# Side-chain replacements in a minibinder against FliL

An aspartate on a helix of the target, flagellar protein FliL from Oceanospirillaceae, sits among serine, tyrosine and arginine side chains of a 79-residue minibinder. All structures and binding effects described here are computed predictions, not laboratory measurements.

Target sequence: MVKRYLGILCMALMLGAGNSYAVSFVNFDEHFTTNFGDPEKPKLSYLRVNVALKVDNDTIATQVRNHTPYIRDLIISHLVKQQVDTVRTAEAKNQMLQDILAEIQAFLTEEEGDSLVQEVLFTEFIVQE

Starting binder: SEQYEKDKKKFEELVKEALELIEEIKDEELKEIAIEILRQIIKSFESRLGRSAERYFERVEELGIFVRNILKEEEEEEQ

This is the structural model for those sequences.
């Protein structure tokens, strides 16, 4: 009984330790800068955003970097749709991050056969009026 | 292809028109922001991979509206 639990515990510890060192990030070389919202409204607003993509390891990070020009365009297309009245809210930011992640994962699944990206993070999010 | 070259030519014409408007901005910080936005639209157009060129025409046109609103506000502030 005790020997079986010790074997399971050792295997779990080795798996846990490996997972702790497997995370990497893909950063973009420039801020994401765009006007946004309803073009017919006279409010002068723009976004300046930094993004990081969380991936499992450096090998996956290299695969994802081959696609950063197109992934940048995917991210921008979500930023331009935001509305001035709601863009600062946690709800809008969280929804935007989930929508961006889903679109990036769908694209990478088609191109690479795997979603590759675990999470999209805003590392800076400035709304300038 | 012939369609690719037509789209590229139309995009370049829209960019030229936007640049002419941007040069009229007096606020140097806003001018730099407008240039940065335009440059990022250009990068997106170049990386579109077969996505419709129309969405990028629209983005340049929307930037043009943004710039015209800047110019209108600058005119009003000079009174």
């Amino acid at each position: 009984m005790v020997k079986r639990y010790l074997g399971i515990l050792c295997m779990a510890l080795m798996l846990g330790a490996g997972n702790s060192y497997a995370v990497s990030f893909v950063n973009f070389d420039e801020h994401f800068t765009t006007n946004f919202g309803d073009p017919e409204k006279p409010k002068l607003s723009y976004l300046r955003v930094n993004v990081a993509l969380k991936v499992d390891n450096d090998t996956i990070a290299t695969q994802v970097r081959n696609h950063t020009p197109y992934i940048r365009d995917l991210i921008i297309s979500h930023l331009v749709k935001q509305q001035v009245d709601t863009v600062r809210t946690a709800e809008a930011k969280n929804q935007m991050l989930q929508d961006i992640l889903a679109e990036i994962q769908a694209f990478l699944t088609e191109e690479e056969g795997d979603s590759l990206v675990q999470e999209v993070l805003f590392t800076e999010f400035i709304v300038q009026e | 292809s012939e369609q690719y070259e037509k789209d590229k030519k139309k995009f370049e014409e829209l960019v030229k028109e936007a640049l002419e408007l941007i040069e009229e901005i007096k606020d140097e910080e806003l001018k730099e922001i407008a240039i940065e936005i335009l440059r990022q639209i250009i990068k997106s157009f170049e990386s579109r991979l077969g996505r419709s060129a129309e969405r990028y025409f629209e983005r340049v046109e929307e930037l043009g509206i943004f710039v015209r609103n800047i110019l209108k506000e600058e005119e009003e502030e000079e009174q």

That aspartate is FliL Asp73. The binder's second helix runs from FliL's strand residues Thr33 and Tyr46 toward it, a loop covers FliL Tyr70, and the third helix extends to the target loop spanning Pro39 to Leu44. Every replacement is in the binder, and each step is judged against the running best.

## Step 1: L30F/E36D/S44P

In the second helix, Leu30 grazes FliL Tyr46, Glu36 rests against FliL Thr33, and Ser44 hydrogen-bonds to FliL Asp73. The modelled interaction gets weaker. Asp36 adds hydrogen bonds to target His31 and Thr33, but Pro44 loses serine's bond and may distort the helix.

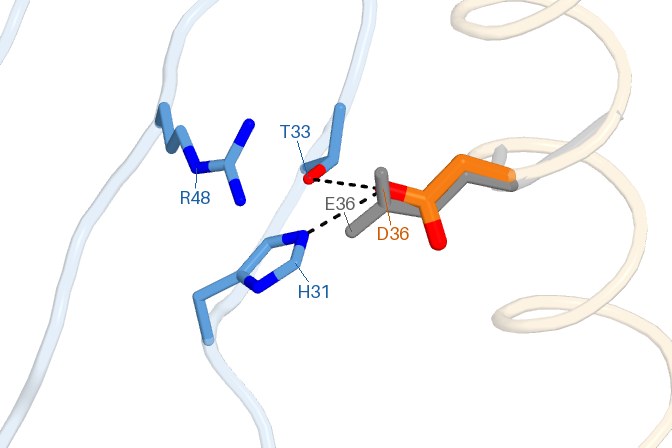
E36D beside FliL His31, Thr33 and Arg48, with the old side chain gray, the new orange and target residues blue. Here and below, any dashes link polar atoms that lie close in one sampled model; some don't hold up in repeat predictions, and the text doesn't count them.

## Step 2: S47H

Ser47, ending the second helix, lies against FliL Pro69. Histidine is predicted to be harmless but is not kept. It preserves that contact, and a new hydrogen bond from binder Arg51 to FliL Tyr70 brings no evident benefit.

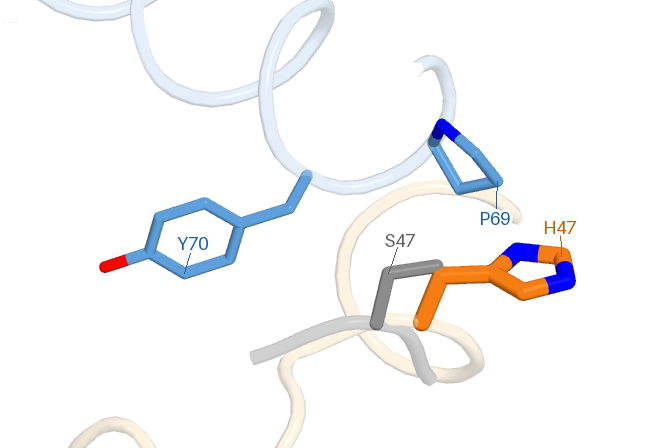
S47H near FliL Pro69 and Tyr70.

## Step 3: Q40T/S47I/R59Y

Gln40 hydrogen-bonds to FliL Arg72 and the target backbone at His31 and Thr33. Ser47 meets FliL Pro69, while Arg59 pairs with FliL Asp73. Predicted affinity falls sharply, and the binder cannot be placed reliably. Shortening residue 40 or removing the charge at 59 could be responsible.

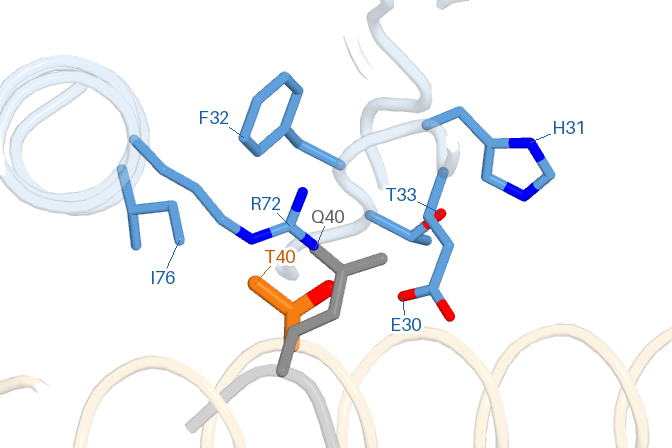
Q40T among FliL His31, Thr33 and Arg72.

## Step 4: S47T/E73L

Binder Ser47 and Glu73 contact FliL Pro69 and Leu44, respectively. The calculation is indifferent, so the starting design stays. Both contacts survive, suggesting tolerant positions. Elsewhere, binder Arg51 reaches FliL Leu74, and binder Arg39 loses its salt bridge to FliL Glu30.

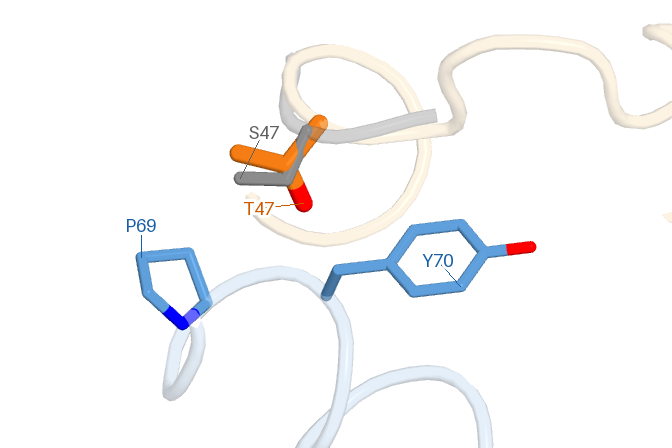
S47T beside FliL Pro69 and Tyr70.

## Step 5: I33M/R48K/Y56F

Ile33 leans on FliL Tyr46, binder Arg48 brushes FliL Tyr70, and Tyr56 hydrogen-bonds to FliL Asp73. This combination underperforms in silico. Packing persists, and binder Arg55 takes over Arg51's salt bridge to the aspartate. Phe56 lacks the hydrogen-bonding hydroxyl, a plausible cause.

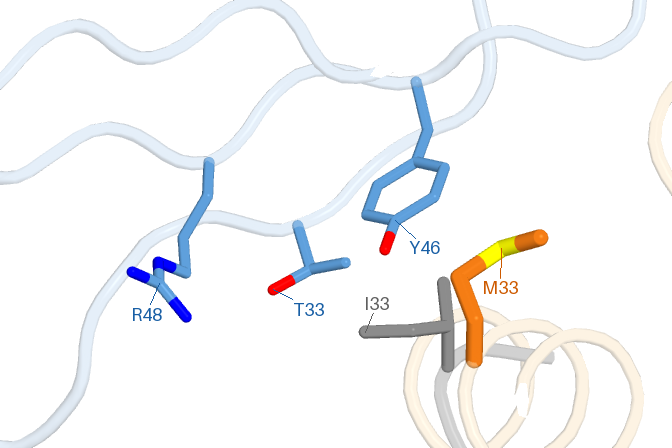
I33M near FliL Thr33, Tyr46 and Arg48.

## Step 6: I33V/R39K/F66L

Ile33 touches FliL Tyr46, Arg39 pairs with FliL Glu30, and third-helix Phe66 nestles among FliL Asn35, Leu44 and Tyr46. The modelled interaction gets much weaker. Val33 still reaches the tyrosine, but Leu66 does not, and Lys39 loses the salt bridge. The smaller side chains probably fall short of their partners.

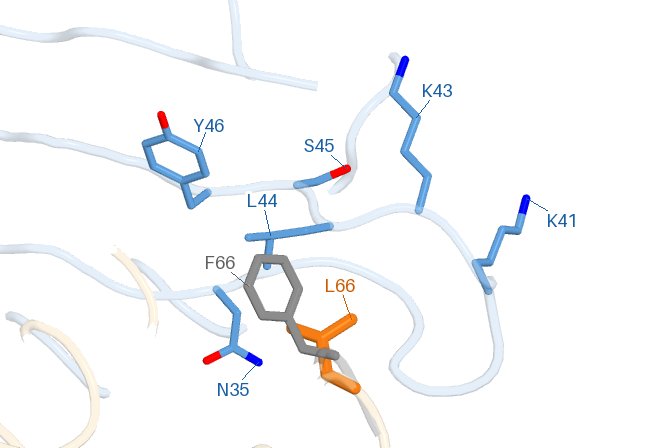
F66L among FliL Asn35, Leu44 and Tyr46.

## Step 7: K43Q/S47A/N69K

Binder Lys43 pairs with FliL Glu30 but lies near the target's positive Arg72. Ser47 meets FliL Pro69, and Asn69 meets FliL Pro42. Predicted affinity rises, making this the running best.

Gln43 only skims its neighbours, Ala47 keeps its contact, and Lys69 hydrogen-bonds to the target backbone at Pro39 and Lys41. Reduced charge repulsion or the new bonds could explain the gain, but neither is isolated.

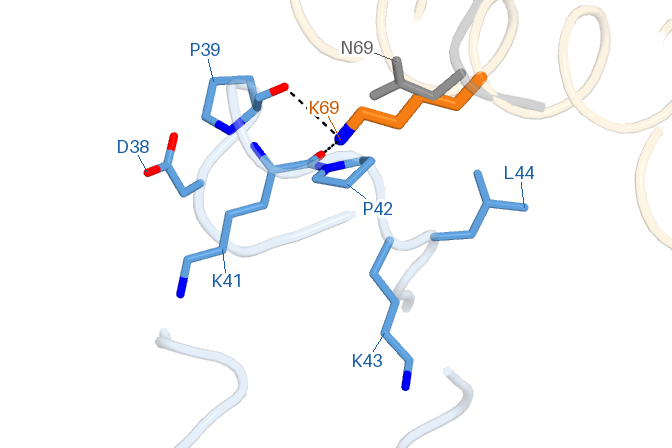
N69K beside FliL Pro39, Lys41, Pro42 and Leu44.

## Step 8: R59Q

Arg59, in the third helix, forms a salt bridge with FliL Asp73. Glutamine is predicted to be very harmful. It finds no lasting partner, while Gln40 loses its bond to FliL His31 and Phe66 leaves FliL Tyr46. The charge pair seems to help seat the whole binder.

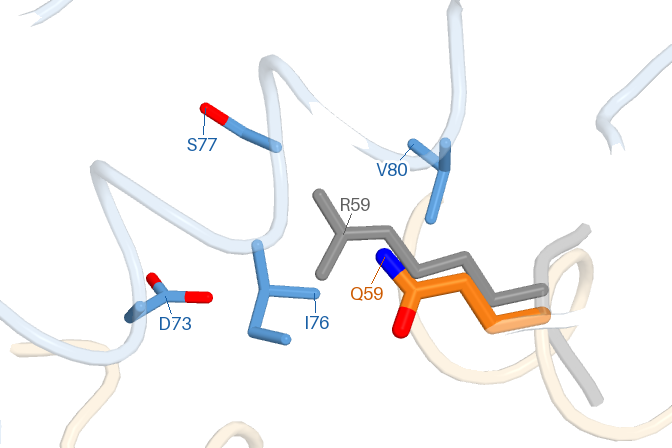
R59Q near FliL Asp73, Ile76 and Ser77.

## Step 9: R48M/R51I/F66P

In the binder's loop, Arg48 grazes FliL Tyr70, while Arg51 lies against that ring and pairs with FliL Asp73. Phe66 contacts target Asn35, Leu44 and Tyr46. The set is strongly disfavored by the calculation, and no dependable complex emerges. Proline may disrupt the third helix, compounding the loss of an aromatic ring and positive charges.

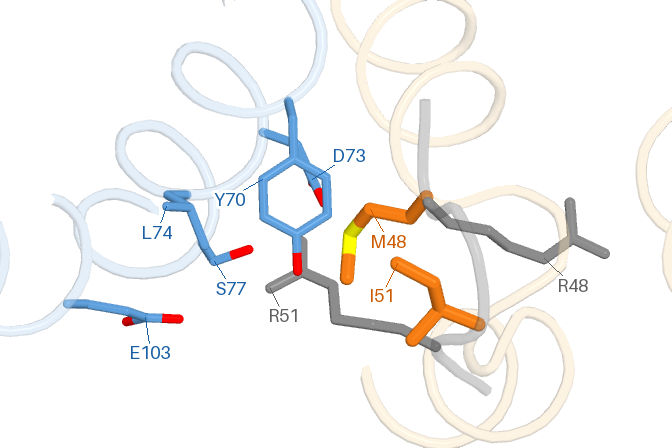
R51I and R48M, overlaid on the earlier pose, near FliL Tyr70 and Asp73.

## Step 10: E29L/R55A

Glu29 has no stable target contact, and Arg55 only brushes FliL Ser77. Predicted affinity falls. Neither new residue engages the target, and Gln40 loses its bond to FliL Arg72. The local contacts do not explain this result.

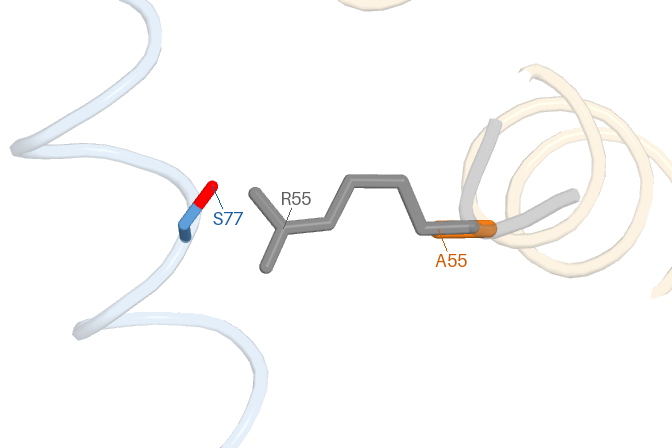
R55A near FliL Ser77.

## Step 11: L63F

Leu63, in the third helix, makes marginal contact with FliL Asn35. Phenylalanine outperforms it in silico and is carried forward. Its contact is equally marginal, so the interface offers no explanation, though the larger ring might improve packing within the binder.

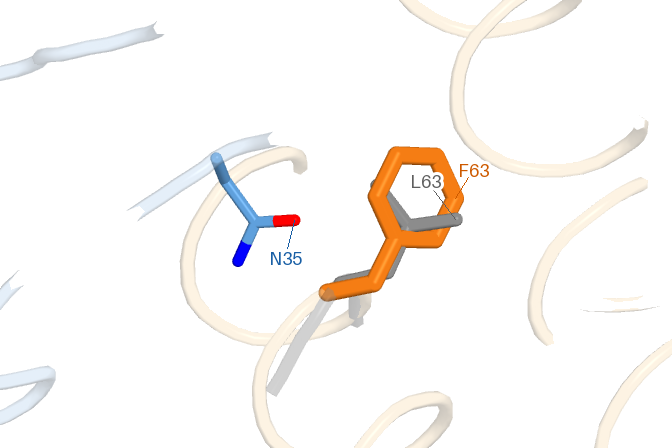
L63F beside FliL Asn35.

## Step 12: R51K/E62K

Arg51 contacts FliL Tyr70 and pairs with FliL Asp73, while Glu62 rests on FliL Pro39. The modelled interaction gets stronger, and both lysines join the running best. Their contacts are unchanged. Reversing the charge at 62 may suit a target loop that carries acidic Asp38 and Glu40.

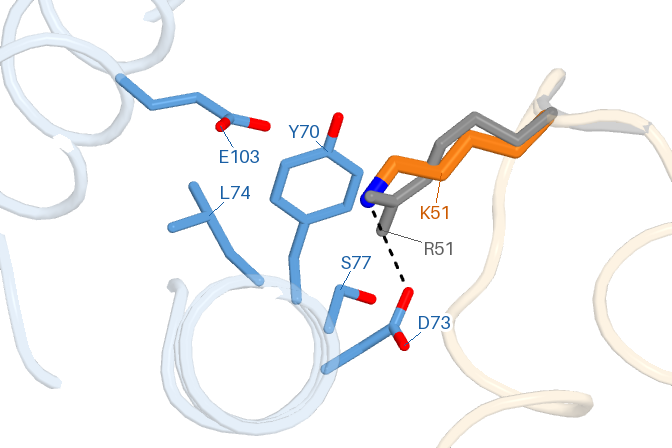
R51K near FliL Tyr70 and Asp73.

## Step 13: Y4E/F63L/K69N

First-helix Tyr4 has no regular target partner, Phe63 skims FliL Asn35, and Lys69 bonds to the target loop's backbone. The variant is disfavored by the calculation. Glu4 stays unengaged and Asn69 loses those bonds. Undoing L63F, predicted to be helpful alone, probably contributes.

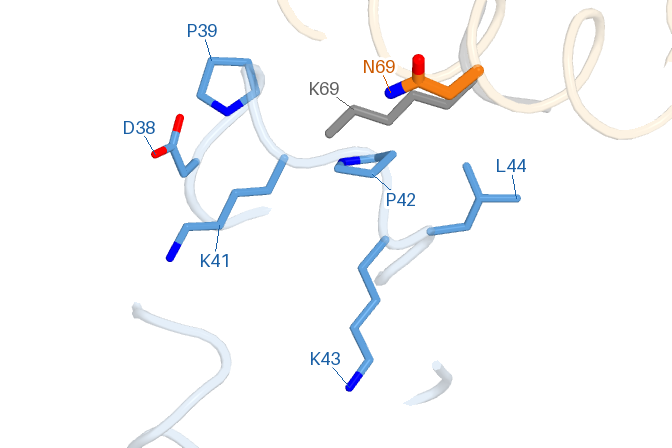
K69N beside FliL Pro39, Lys41 and Leu44.

## Step 14: I37T/R48M/K69E

Ile37 covers FliL Thr33 and Thr34, binder Arg48 grazes FliL Tyr70 and Asp73, and Lys69 bonds to the target loop. Predicted affinity falls steeply, leaving the binder's placement uncertain. Smaller, polar threonine may cover the strand poorly, though the accompanying charge changes could also matter.

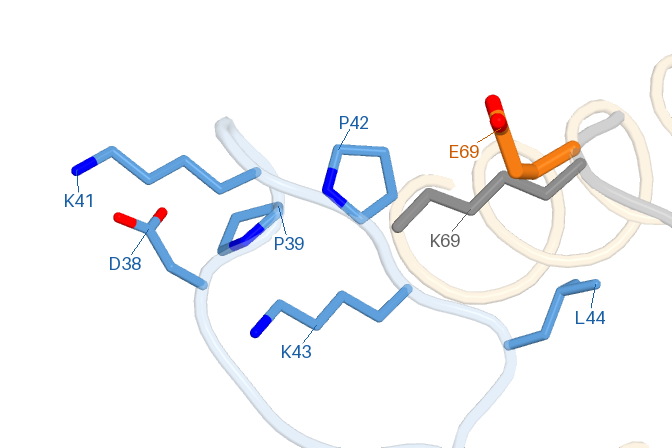
K69E near FliL Asp38, Pro39 and Lys41.

## Step 15: I33L

Ile33 sits against FliL Tyr46. Leucine leaves predicted affinity about level and is not adopted. It touches the same ring, suggesting that a hydrophobic side chain of this size suffices.

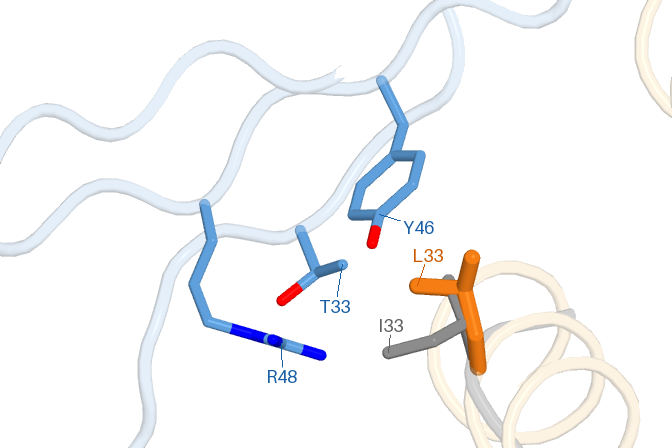
I33L beside FliL Thr33 and Tyr46.

## Step 16: R39Y/I65Q

Arg39 pairs with FliL Glu30, and Ile65 lies against FliL Pro39. Together, the replacements are predicted to be harmful. Tyr39 cannot form the salt bridge, a likely cost. Gln65 keeps its contact, although a polar amide may suit the proline ring less well.

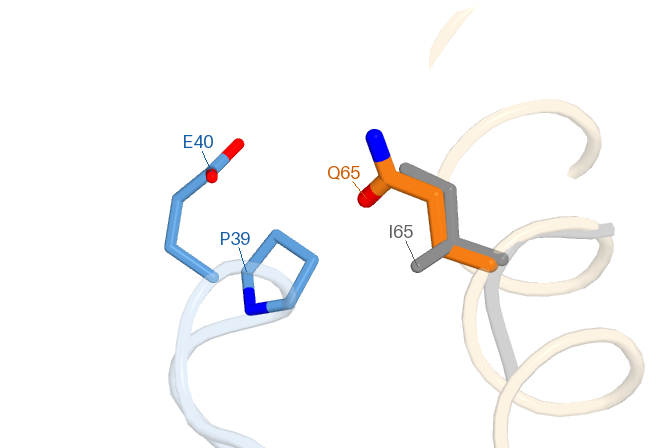
I65Q near FliL Pro39 and Glu40.

## Step 17: K69E

Lys69 hydrogen-bonds to the backbone of FliL Pro39 and Lys41 and touches target Pro42 and Leu44. The modelled interaction is essentially unchanged, and lysine stays. Glu69 retains only the leucine contact, so the backbone bonds appear dispensable. By inference, the gain in step 7 may owe more to K43Q or S47A, and the loss in step 14 to I37T or R48M.

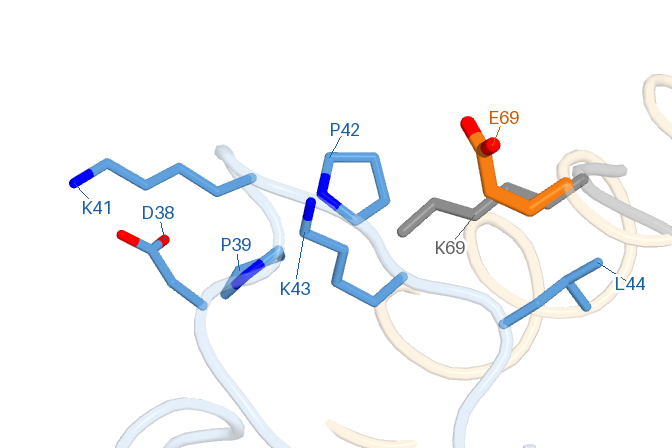
K69E beside FliL Pro39, Pro42 and Leu44.

## Step 18: E36L/I37Q/Q40R

Glu36 hydrogen-bonds to FliL Thr33 and pairs with FliL Arg48. Ile37 covers target Thr33 and Thr34, and Gln40 bonds to the adjacent backbone and FliL Arg72. The variant underperforms badly in silico, with no trustworthy docking arrangement. Arg40 may be repelled by the target's Arg72, while the other replacements swap polar and hydrophobic character along the strand.

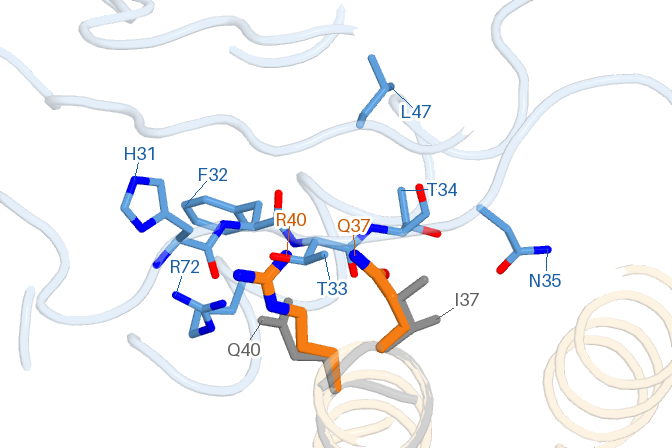
Q40R and I37Q, overlaid on the earlier pose, near FliL Thr33, Thr34 and Arg72.

## The resulting design: K43Q/S47A/R51K/E62K/L63F/N69K

The best design combines steps 7, 11 and 12. It far outperforms the starting binder in silico, and its interface is predicted with confidence.

Final binder: SEQYEKDKKKFEELVKEALELIEEIKDEELKEIAIEILRQIIQSFEARLGKSAERYFERVEKFGIFVRKILKEEEEEEQ

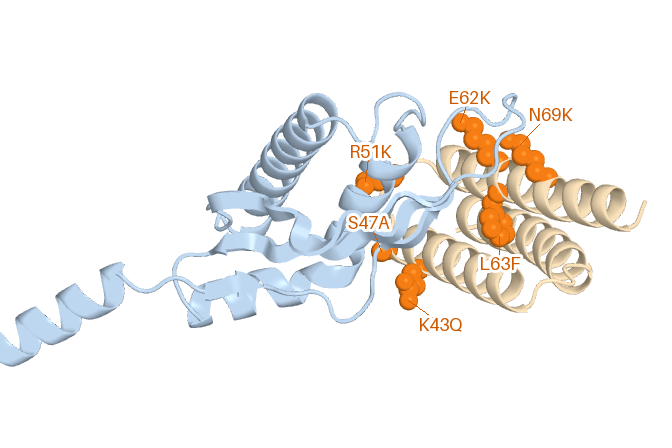
The final complex, with FliL pale blue, the binder pale orange and side chains that differ from the start as orange spheres.

## What FliL wants from a binder

The predictions favor positive charge and hydrogen-bond donors around FliL Asp73. Binder Arg59 has the clearest support, joined by Lys51 and, on evidence from combined replacements, the hydroxyls of Ser44 and Tyr56.

Along the target's strands, the favored binder offers Gln40 to the backbone, Arg39 to FliL Glu30, and hydrophobic side chains from positions 33 and 37. Phe66 spans FliL Leu44 and Tyr46. These preferences also rest mostly on grouped changes, whereas Phe63 is favored on its own. A neutral residue at binder position 43 and lysine at 62 accompany predicted gains, while 47 and 69 tolerate some variety.

The calculations argue against neutralizing binder Arg59. Less directly, they disfavor proline within the contacting helices, shrinking Phe66, making Ile37 polar, and exchanging Gln40 for a shorter or positively charged side chain.